# Fitting a nanobody to an SRPBCC family protein

The site on this SRPBCC family protein poses a mixed chemical problem. A loop rich in leucine and proline lies among arginine, glutamine and glutamate side chains, with strand and helix surfaces nearby. A binder has to cover the nonpolar groups while leaving the polar ones either water or a suitable partner. Nothing here is measured: all structures and outcomes are computed predictions.

Target sequence: MATVRVEATISVAAHRVWDAVADVGAVHRRLLPGRVANARIEGDIRILTMPDGSQIRELIVSIDHSLRRMAYTVVEGQRLPLAYHHAAFQVFDDGERCRLVWLTDVLPHAMEAAVRARVERGIAEIAQTLEAGDA

Starting nanobody: EVQLLESGGGLVQPGGSLRLSCAASGFTISGYAMSWVRQAPGKGPEWVSGINAYDDSTYYADSVKGRFTISRDNSKNTLYLQMNSLRAEDTAVYYCAKHLVVGSPGGAYYRGQGTLVTVSS

The two are predicted to dock like this:
Amino acid sequence: MATVRVEATISVAAHRVWDAVADVGAVHRRLLPGRVANARIEGDIRILTMPDGSQIRELIVSIDHSLRRMAYTVVEGQRLPLAYHHAAFQVFDDGERCRLVWLTDVLPHAMEAAVRARVERGIAEIAQTLEAGDA
Amino acid sequence: EVQLLESGGGLVQPGGSLRLSCAASGFTISGYAMSWVRQAPGKGPEWVSGINAYDDSTYYADSVKGRFTISRDNSKNTLYLQMNSLRAEDTAVYYCAKHLVVGSPGGAYYRGQGTLVTVSS
Repeated sequence: MATVRVEATISVAAHRVWDAVADVGAVHRRLLPGRVANARIEGDIRILTMPDGSQIRELIVSIDHSLRRMAYTVVEGQRLPLAYHHAAFQVFDDGERCRLVWLTDVLPHAMEAAVRARVERGIAEIAQTLEAGDA
Repeated sequence: EVQLLESGGGLVQPGGSLRLSCAASGFTISGYAMSWVRQAPGKGPEWVSGINAYDDSTYYADSVKGRFTISRDNSKNTLYLQMNSLRAEDTAVYYCAKHLVVGSPGGAYYRGQGTLVTVSS
């Protein structure tokens, strides 16, 4: 079973990181400006425009402010050959810092390494973007 | 209308080679991740290989790594599977698969009718 878990310690207070994660229509500005050119929300669907103009549609499954957890799944435009995808961010307090955890469940299991490589690069960019914005 | 048509299967001896083709219509394959999936008699489907929609990086099940090569020709809207060093265990119906909506019950593949590969001495 392939569950990819990556974590970053971010030198920004948890409530501020959570505010950015929960602002799902602003992912292209607040989290991943190097990977996503534009994002917008239509109902429960987040529509990402990639730098090459292609679109990815994601269902926002939940935004839980008490758990500081946001879950989503790609429903159209998946760029990796995955039969199943579900992911979540969760933010945990760490004093004046926080821990951002990104969990991704995928099939087939053989895609684990490719998914891990992408989410490792992604969480590094997220941490950099959030820490730069805090200045 | 999305259609996928697999071809190139047949009877081959162990150690032989075959090249499978998948002609796509109703969509442009370069915009989507694509896979080959096989189903041996009496078994469930097995993912064999995939190609991503970012930079055409390729991925393989351990059972075929080093023997099979997935590729595509976007000008012909066609996906390929080059199968070398074939073994009896590779006997199956091979399907080309377009990856669709993730999170739907029952999986995320649209596939054609398949092409039979039989590896037998």

Numbering runs sequentially along each chain and follows no antibody scheme. In the starting model, the binder's Ala33 in CDR1, Asn52 to Tyr54 in CDR2 and His99 in CDR3 gather around the target loop from Arg79 to Leu82. Binder Trp47 and Tyr59 reach the helix carrying target Met111, while CDR3 also meets the target's strand residues Val75, Ala83 and Tyr84. Each round edits the running best, initially this design.

## Round 1: Tyr59→Leu

In this model, Tyr59→Leu appears to leave the binder far worse at binding the target. The CDR2 tyrosine spans target Pro81 in the loop and Met111 and Ala114 in the helix. With leucine, no reliable binding pose emerges. A shorter, branched side chain plausibly cannot fill the space that the flat ring occupies, hydrophobic though it is. The starting design stays.

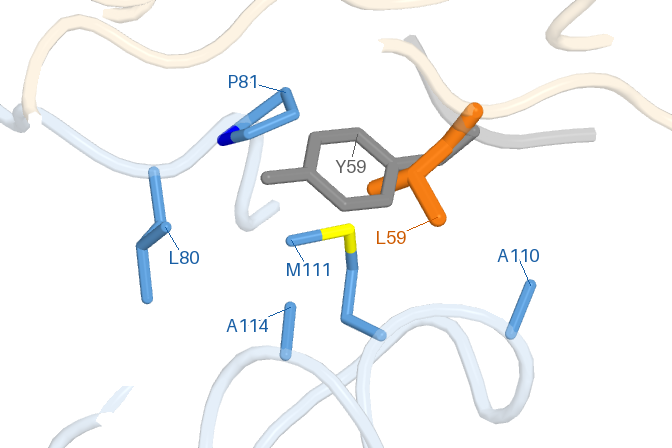
Tyr59→Leu is shown near target Pro81, Met111 and Ala114, with the old side chain gray, the new one orange and target residues blue. Only one of the repeated predictions is pictured each time, with dashes for its possible hydrogen bonds; only those that persist from model to model count as bonds in the text.

## Round 2: Asn52→Asp

Asn52→Asp in the binder is expected to raise affinity for the target. This CDR2 residue rests against target Leu80 before and after, so the contacts do not explain the gain. Aspartate keeps nearly the same shape and adds a negative charge, which may suit the neighborhood of target Arg79 and Arg118. Asp52 is carried forward.

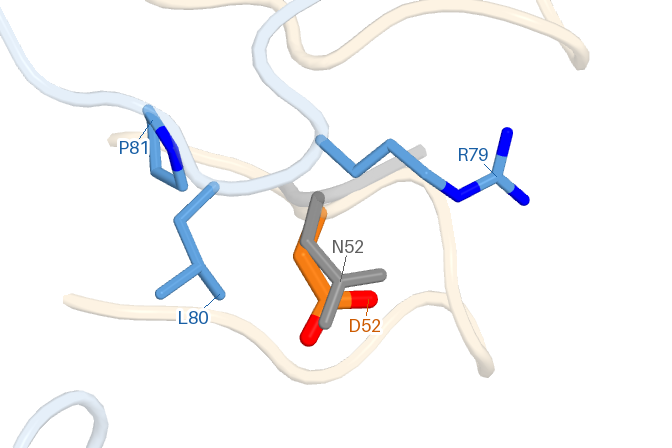
Asn52→Asp appears beside target Arg79, Leu80 and Pro81.

## Round 3: Asp52→Ile/Tyr59→His

In this binder, Asp52→Ile/Tyr59→His is predicted to reduce binding sharply. The original residues cover target Leu80 and the patch around Pro81 and Met111, whereas the variant cannot be placed with confidence. Isoleucine removes a charge and histidine offers a smaller, more polar ring. Either could be responsible, and neither is kept.

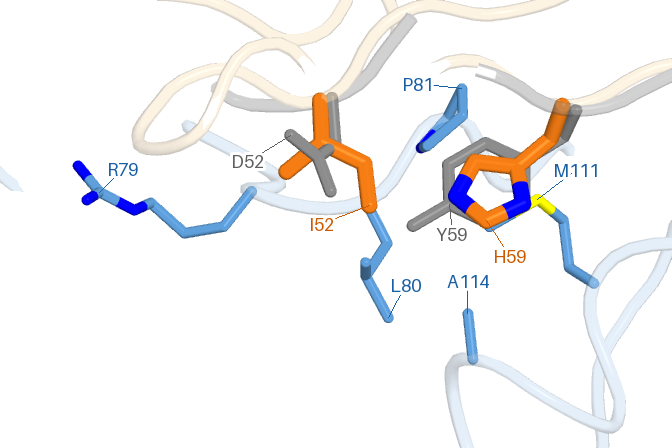
Asp52→Ile/Tyr59→His is drawn with target Leu80, Pro81, Met111 and Ala114.

## Round 4: Asp52→Ser/Gly106→Asn/Ala108→Leu

Incorporating Asp52→Ser/Gly106→Asn/Ala108→Leu will, by this prediction, reduce affinity. Where aspartate sits against target Leu80, the smaller serine only grazes Arg79, Leu80 and Pro81. The CDR3 positions 106 and 108 make no lasting target contact in either design. That points toward position 52, although indirect effects on CDR3 remain possible. The running best is unchanged.

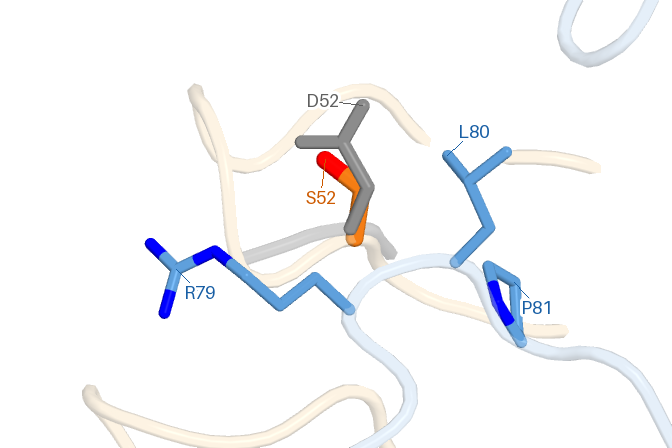
Asp52→Ser is shown next to target Arg79, Leu80 and Pro81.

## Round 5: Ala33→Phe

Modelling Ala33→Phe suggests much poorer binding to the target. The CDR1 alanine already nestles against target Arg79, Leu80 and Pro81, and phenylalanine yields no dependable pose. The likely reason is crowding, since a space that fits a methyl group may have no room for a ring. Ala33 stays.

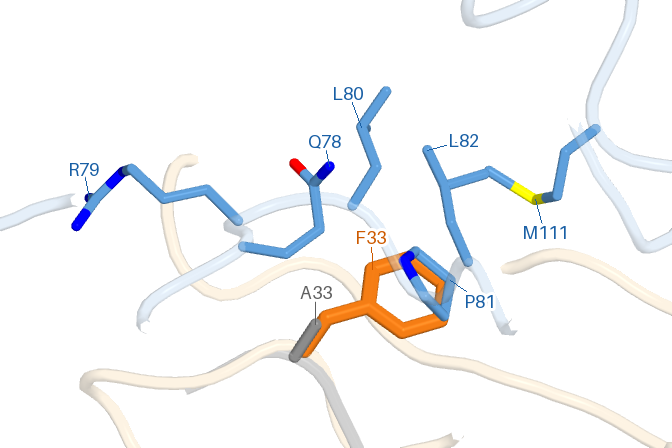
Ala33→Phe, laid onto the earlier design's pose, is shown with target Arg79, Leu80 and Pro81.

## Round 6: Ser35→Tyr/His99→Val

Relative to the running best, Ser35→Tyr/His99→Val makes the predicted interaction stronger. The CDR1 serine hardly reaches target Pro81, while tyrosine lies against both Pro81 and Ala83. In CDR3, valine gives up histidine's packing on target Leu82 and its hydrogen bond to that residue's backbone, but keeps Pro81 and adds Gln78. The binder's framework Trp47 also gains a hydrogen bond to the backbone of target Pro81.

One side chain grows as the other shrinks, which may enclose the proline more closely. Their contributions cannot be separated, and both edits are carried forward.

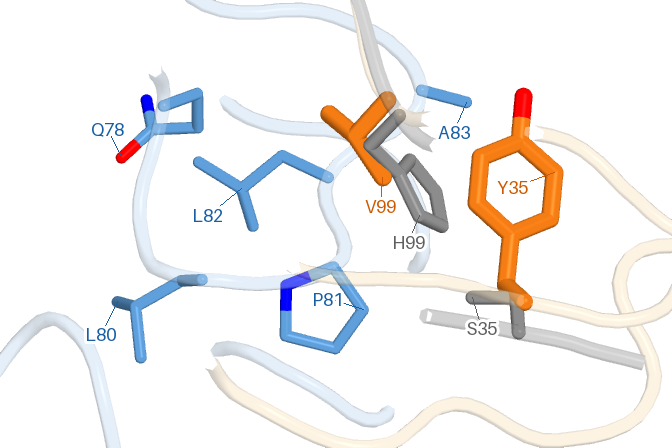
Ser35→Tyr/His99→Val appears with target Gln78, Pro81, Leu82 and Ala83.

## Round 7: Leu100→Ser/Val101→Asn/Val102→Ala

In this model, Leu100→Ser/Val101→Asn/Val102→Ala appears to leave the binder better at binding the target. In the running best, these nonpolar CDR3 residues only skim the surface around target Val75, Glu76 and Tyr84. Now Ser100 hydrogen-bonds to target Glu76, and Asn101 lies against target Val75 with a hydrogen bond between their backbones. Ala102 just brushes that valine.

A backbone bond needs no particular side-chain group, so the new sequence may help by letting CDR3 settle along the strand. The edits are carried forward together.

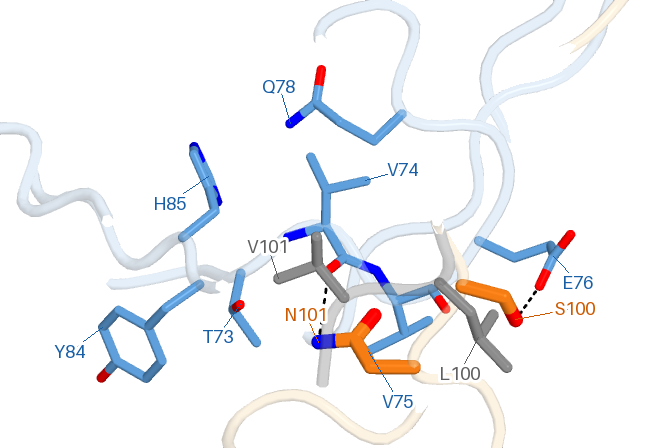
Leu100→Ser/Val101→Asn is shown near target Val75, Glu76 and Tyr84.

## Round 8: Gly50→Asn/Asp52→Phe/Ser100→Arg

Gly50→Asn/Asp52→Phe/Ser100→Arg is expected to lower affinity greatly. Beforehand, Gly50 in CDR2 lightly touches target Pro81, Asp52 meets target Leu80, and Ser100 bonds to target Glu76. The variant has no trustworthy pose. Arginine could in principle pair with glutamate, but every edit adds bulk, and crowding may outweigh any attraction. None is kept.

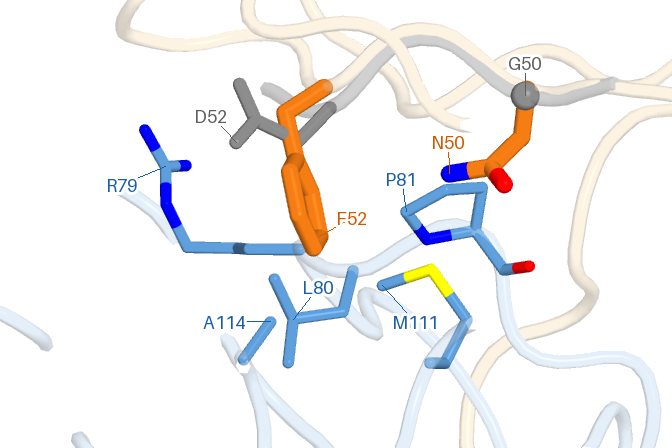
Gly50→Asn/Asp52→Phe, overlaid on the earlier design's pose, is drawn with target Arg79, Leu80 and Pro81.

## Round 9: Asp52→Tyr/Ala53→Trp/Ala102→Ile

In this binder, Asp52→Tyr/Ala53→Trp/Ala102→Ile severely reduces modelled binding. Ala53 uses its backbone to hydrogen-bond with target Arg79, beside the contact between binder Asp52 and target Leu80, while Ala102 is peripheral. No convincing complex is found after the edits. Hydrogen bonds require close approach, which adjacent large rings in CDR2 may prevent. The running best stands.

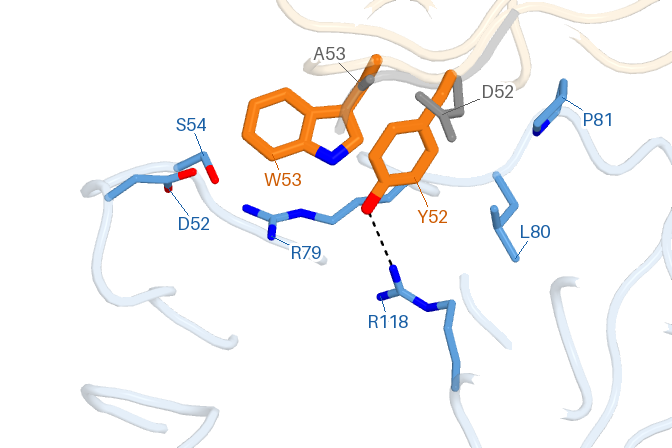
The binder's Asp52→Tyr/Ala53→Trp is shown with target Arg79, Leu80, Pro81 and Arg118.

## Round 10: Tyr59→Asp/Ser100→Asp/Asn101→Arg

Incorporating Tyr59→Asp/Ser100→Asp/Asn101→Arg is predicted to reduce affinity steeply. The variant's pose is too uncertain to interpret, but the old contacts suggest reasons. Asp59 would bring a charge to target Pro81, Met111 and Ala114, all nonpolar. Asp100 would face the like charge of target Glu76, and Arg101 might disturb the pairing with target Val75. The edits are dropped.

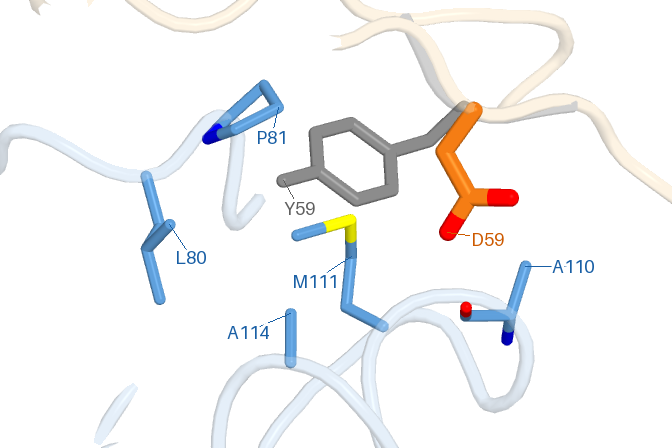
Tyr59→Asp, placed on the earlier design's pose, appears with target Pro81, Met111 and Ala114.

## Round 11: Tyr59→Asp/Gly106→Met

Relative to the running best, Tyr59→Asp/Gly106→Met makes the computed interaction far weaker. Again no reliable pose results. Gly106 only grazes target Tyr84, whereas Tyr59 bridges the target's loop and helix, so the aspartate is the likelier cause. Replacing a flexible glycine could also reshape CDR3. Neither edit is retained.

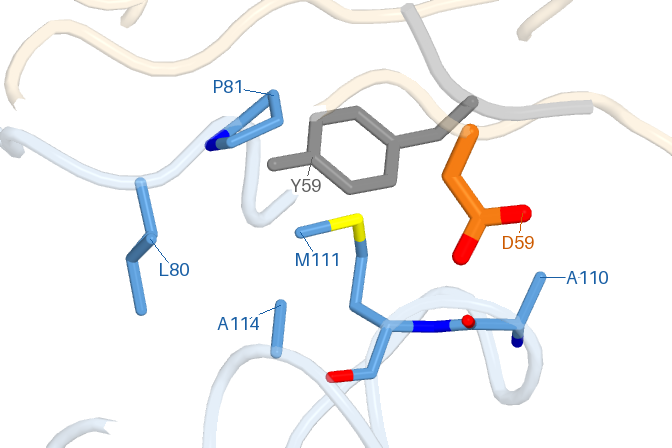
Tyr59→Asp is drawn beside target Pro81, Ala110, Met111 and Ala114.

## Round 12: Gly50→Leu/Asp52→Leu/Ala102→Ser

Modelling Gly50→Leu/Asp52→Leu/Ala102→Ser suggests far poorer binding. Positions 50 and 52 face target Pro81 and Leu80, and position 102 lightly meets target Val75. Leucines match the loop's nonpolar character, yet the variant cannot be confidently positioned. There may be too little room for them, particularly where glycine has no side chain. The running best remains.

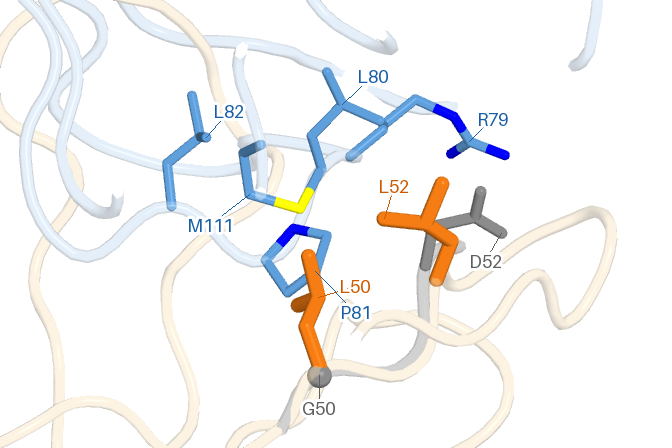
Gly50→Leu/Asp52→Leu, superimposed on the earlier design's pose, is shown with target Leu80 and Pro81.

## Round 13: Asp52→Phe/Tyr54→Gly/Ala102→Val

In this model, Asp52→Phe/Tyr54→Gly/Ala102→Val appears to leave the binder worse at binding the target. Tyr54 lies across target Arg79, Leu80 and Arg118, while glycine scarcely reaches Arg79. Phe52 takes over the tyrosine's partners, perhaps using the vacated space, and Val102 meets target Tyr84. However, binder Ala53 loses a backbone hydrogen bond to target Arg79. The relocated ring seems an incomplete substitute, and the edits are discarded.

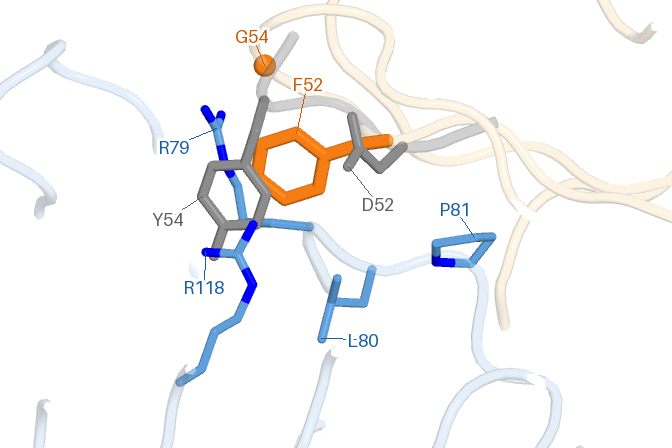
Asp52→Phe/Tyr54→Gly appears with target Arg79, Leu80 and Arg118.

## Round 14: Tyr54→Thr/Tyr59→Val/Asn101→Gly

Tyr54→Thr/Tyr59→Val/Asn101→Gly is expected to lower affinity for the target. Thr54 only brushes target Arg79. Val59 meets target Ala110 and Met111 but lacks tyrosine's packing on Pro81 and Ala114, and Gly101 loses the backbone bond to target Val75. Binder Ala33 also stops resting on target Arg79, and binder Lys98 loses its salt bridge with target Glu76.

In return, binder Ser100 bonds backbone to backbone with target Gly77 and Gln78, and binder Ala102 reaches target Leu82. These gains apparently fail to cover the losses, so the running best stays.

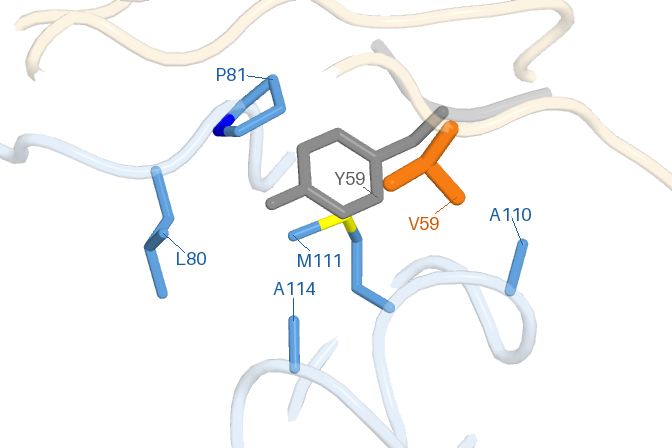
Tyr59→Val is shown near target Pro81, Ala110, Met111 and Ala114.

## Round 15: Ile51→Gly

In this binder, Ile51→Gly is predicted to reduce binding greatly. Both residues make only glancing contact with target Pro81. Binder Asp52 gains a salt bridge to target Arg118, while binder Asn101 loses its packing against target Val75. These shifts hardly explain so large a drop. Isoleucine here usually points into a nanobody's core, so it may brace CDR2. Ile51 is kept.

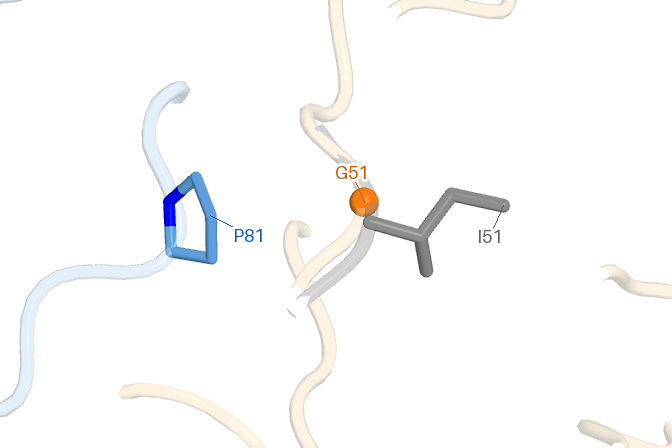
Ile51→Gly is drawn with target Pro81.

## Round 16: Asp52→Phe/Asn101→Ile

Incorporating Asp52→Phe/Asn101→Ile will, according to the model, reduce affinity sharply. The old residues engage target Leu80 and Val75, and their replacements give no dependable pose. Unlike in round 13, binder Tyr54 remains and may compete with Phe52 for space. Isoleucine could also unsettle CDR3. Neither edit goes forward.

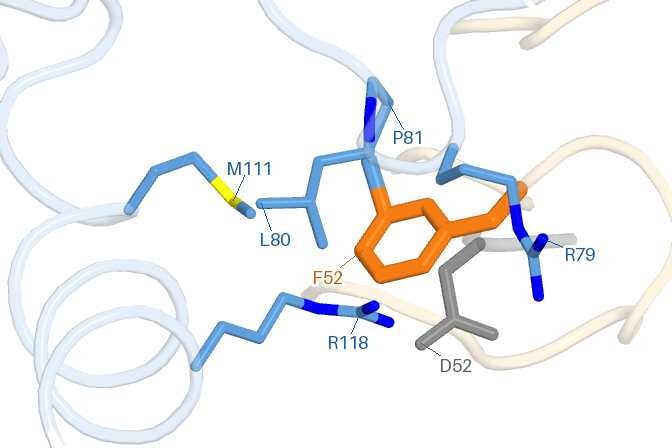
Asp52→Phe appears beside target Arg79, Leu80, Pro81 and Arg118.

## Round 17: Tyr59→Trp/Asn101→Tyr/Gly106→Tyr

Relative to the running best, Tyr59→Trp/Asn101→Tyr/Gly106→Tyr makes the predicted interaction weaker. Tryptophan preserves the contacts with target Pro81, Met111 and Ala114. Tyr101 still leans on target Val75 but lacks the backbone hydrogen bond, and Tyr106 finds no consistent partner where glycine grazes target Tyr84. The missing bond may account for the loss, though tryptophan may also fit less well. The edits are not kept.

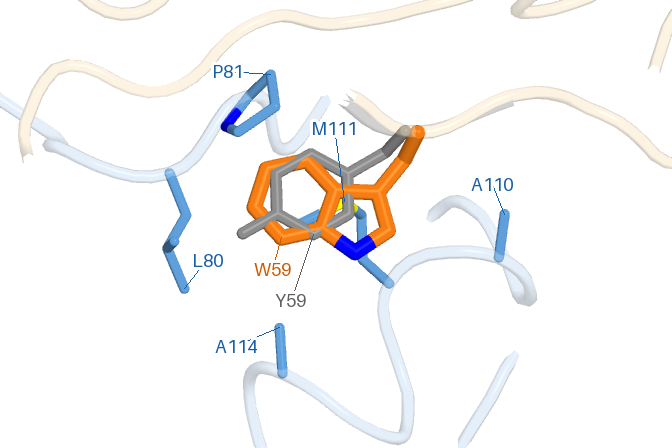
Tyr59→Trp is shown with target Pro81, Met111 and Ala114.

## The resulting design

The overall best is the design from round 7, carrying Ser35→Tyr/Asn52→Asp/His99→Val/Leu100→Ser/Val101→Asn/Val102→Ala. It is predicted to bind far better than the start, with moderate confidence in the modelled interface.

Final sequence: EVQLLESGGGLVQPGGSLRLSCAASGFTISGYAMYWVRQAPGKGPEWVSGIDAYDDSTYYADSVKGRFTISRDNSKNTLYLQMNSLRAEDTAVYYCAKVSNAGSPGGAYYRGQGTLVTVSS

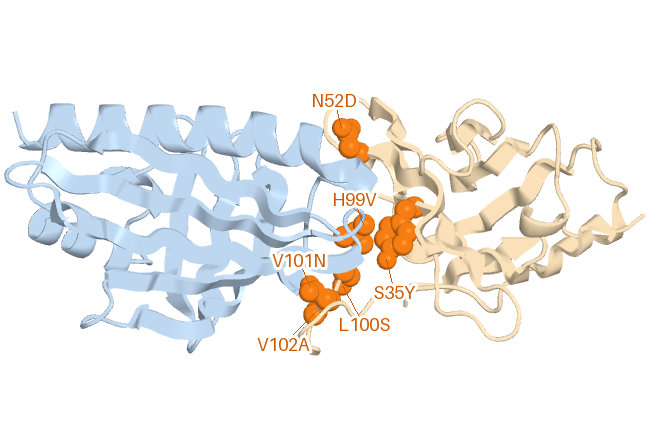
The whole final complex shows the target in pale blue and the binder in pale orange, with side chains that differ from the start as orange spheres.

## What this target wants from a binder

The predictions favor a close fit around target Leu80 and Pro81. On the binder, that means a small Ala33, the pairing of aromatic Tyr35 with compact Val99, and a broad ring at Tyr59 that joins Trp47 in linking the target's loop to its helix. Aspartate is the favored residue among those tried at binder position 52, alongside Ala53 bonding to target Arg79 and Tyr54 covering target Arg79, Leu80 and Arg118.

Along target Val75 and Glu76, the predictions favor polar pairing with CDR3: a salt bridge from Lys98, a hydrogen bond from Ser100 and a backbone bond from Asn101.

The clearest things to avoid, each tested alone, are a bulky ring at binder position 33, leucine in place of Tyr59, and glycine in place of Ile51. Combined edits also argue, less directly, against bulk at positions 50, 52 and 53, a negative charge at 59, and losing the ring at 54.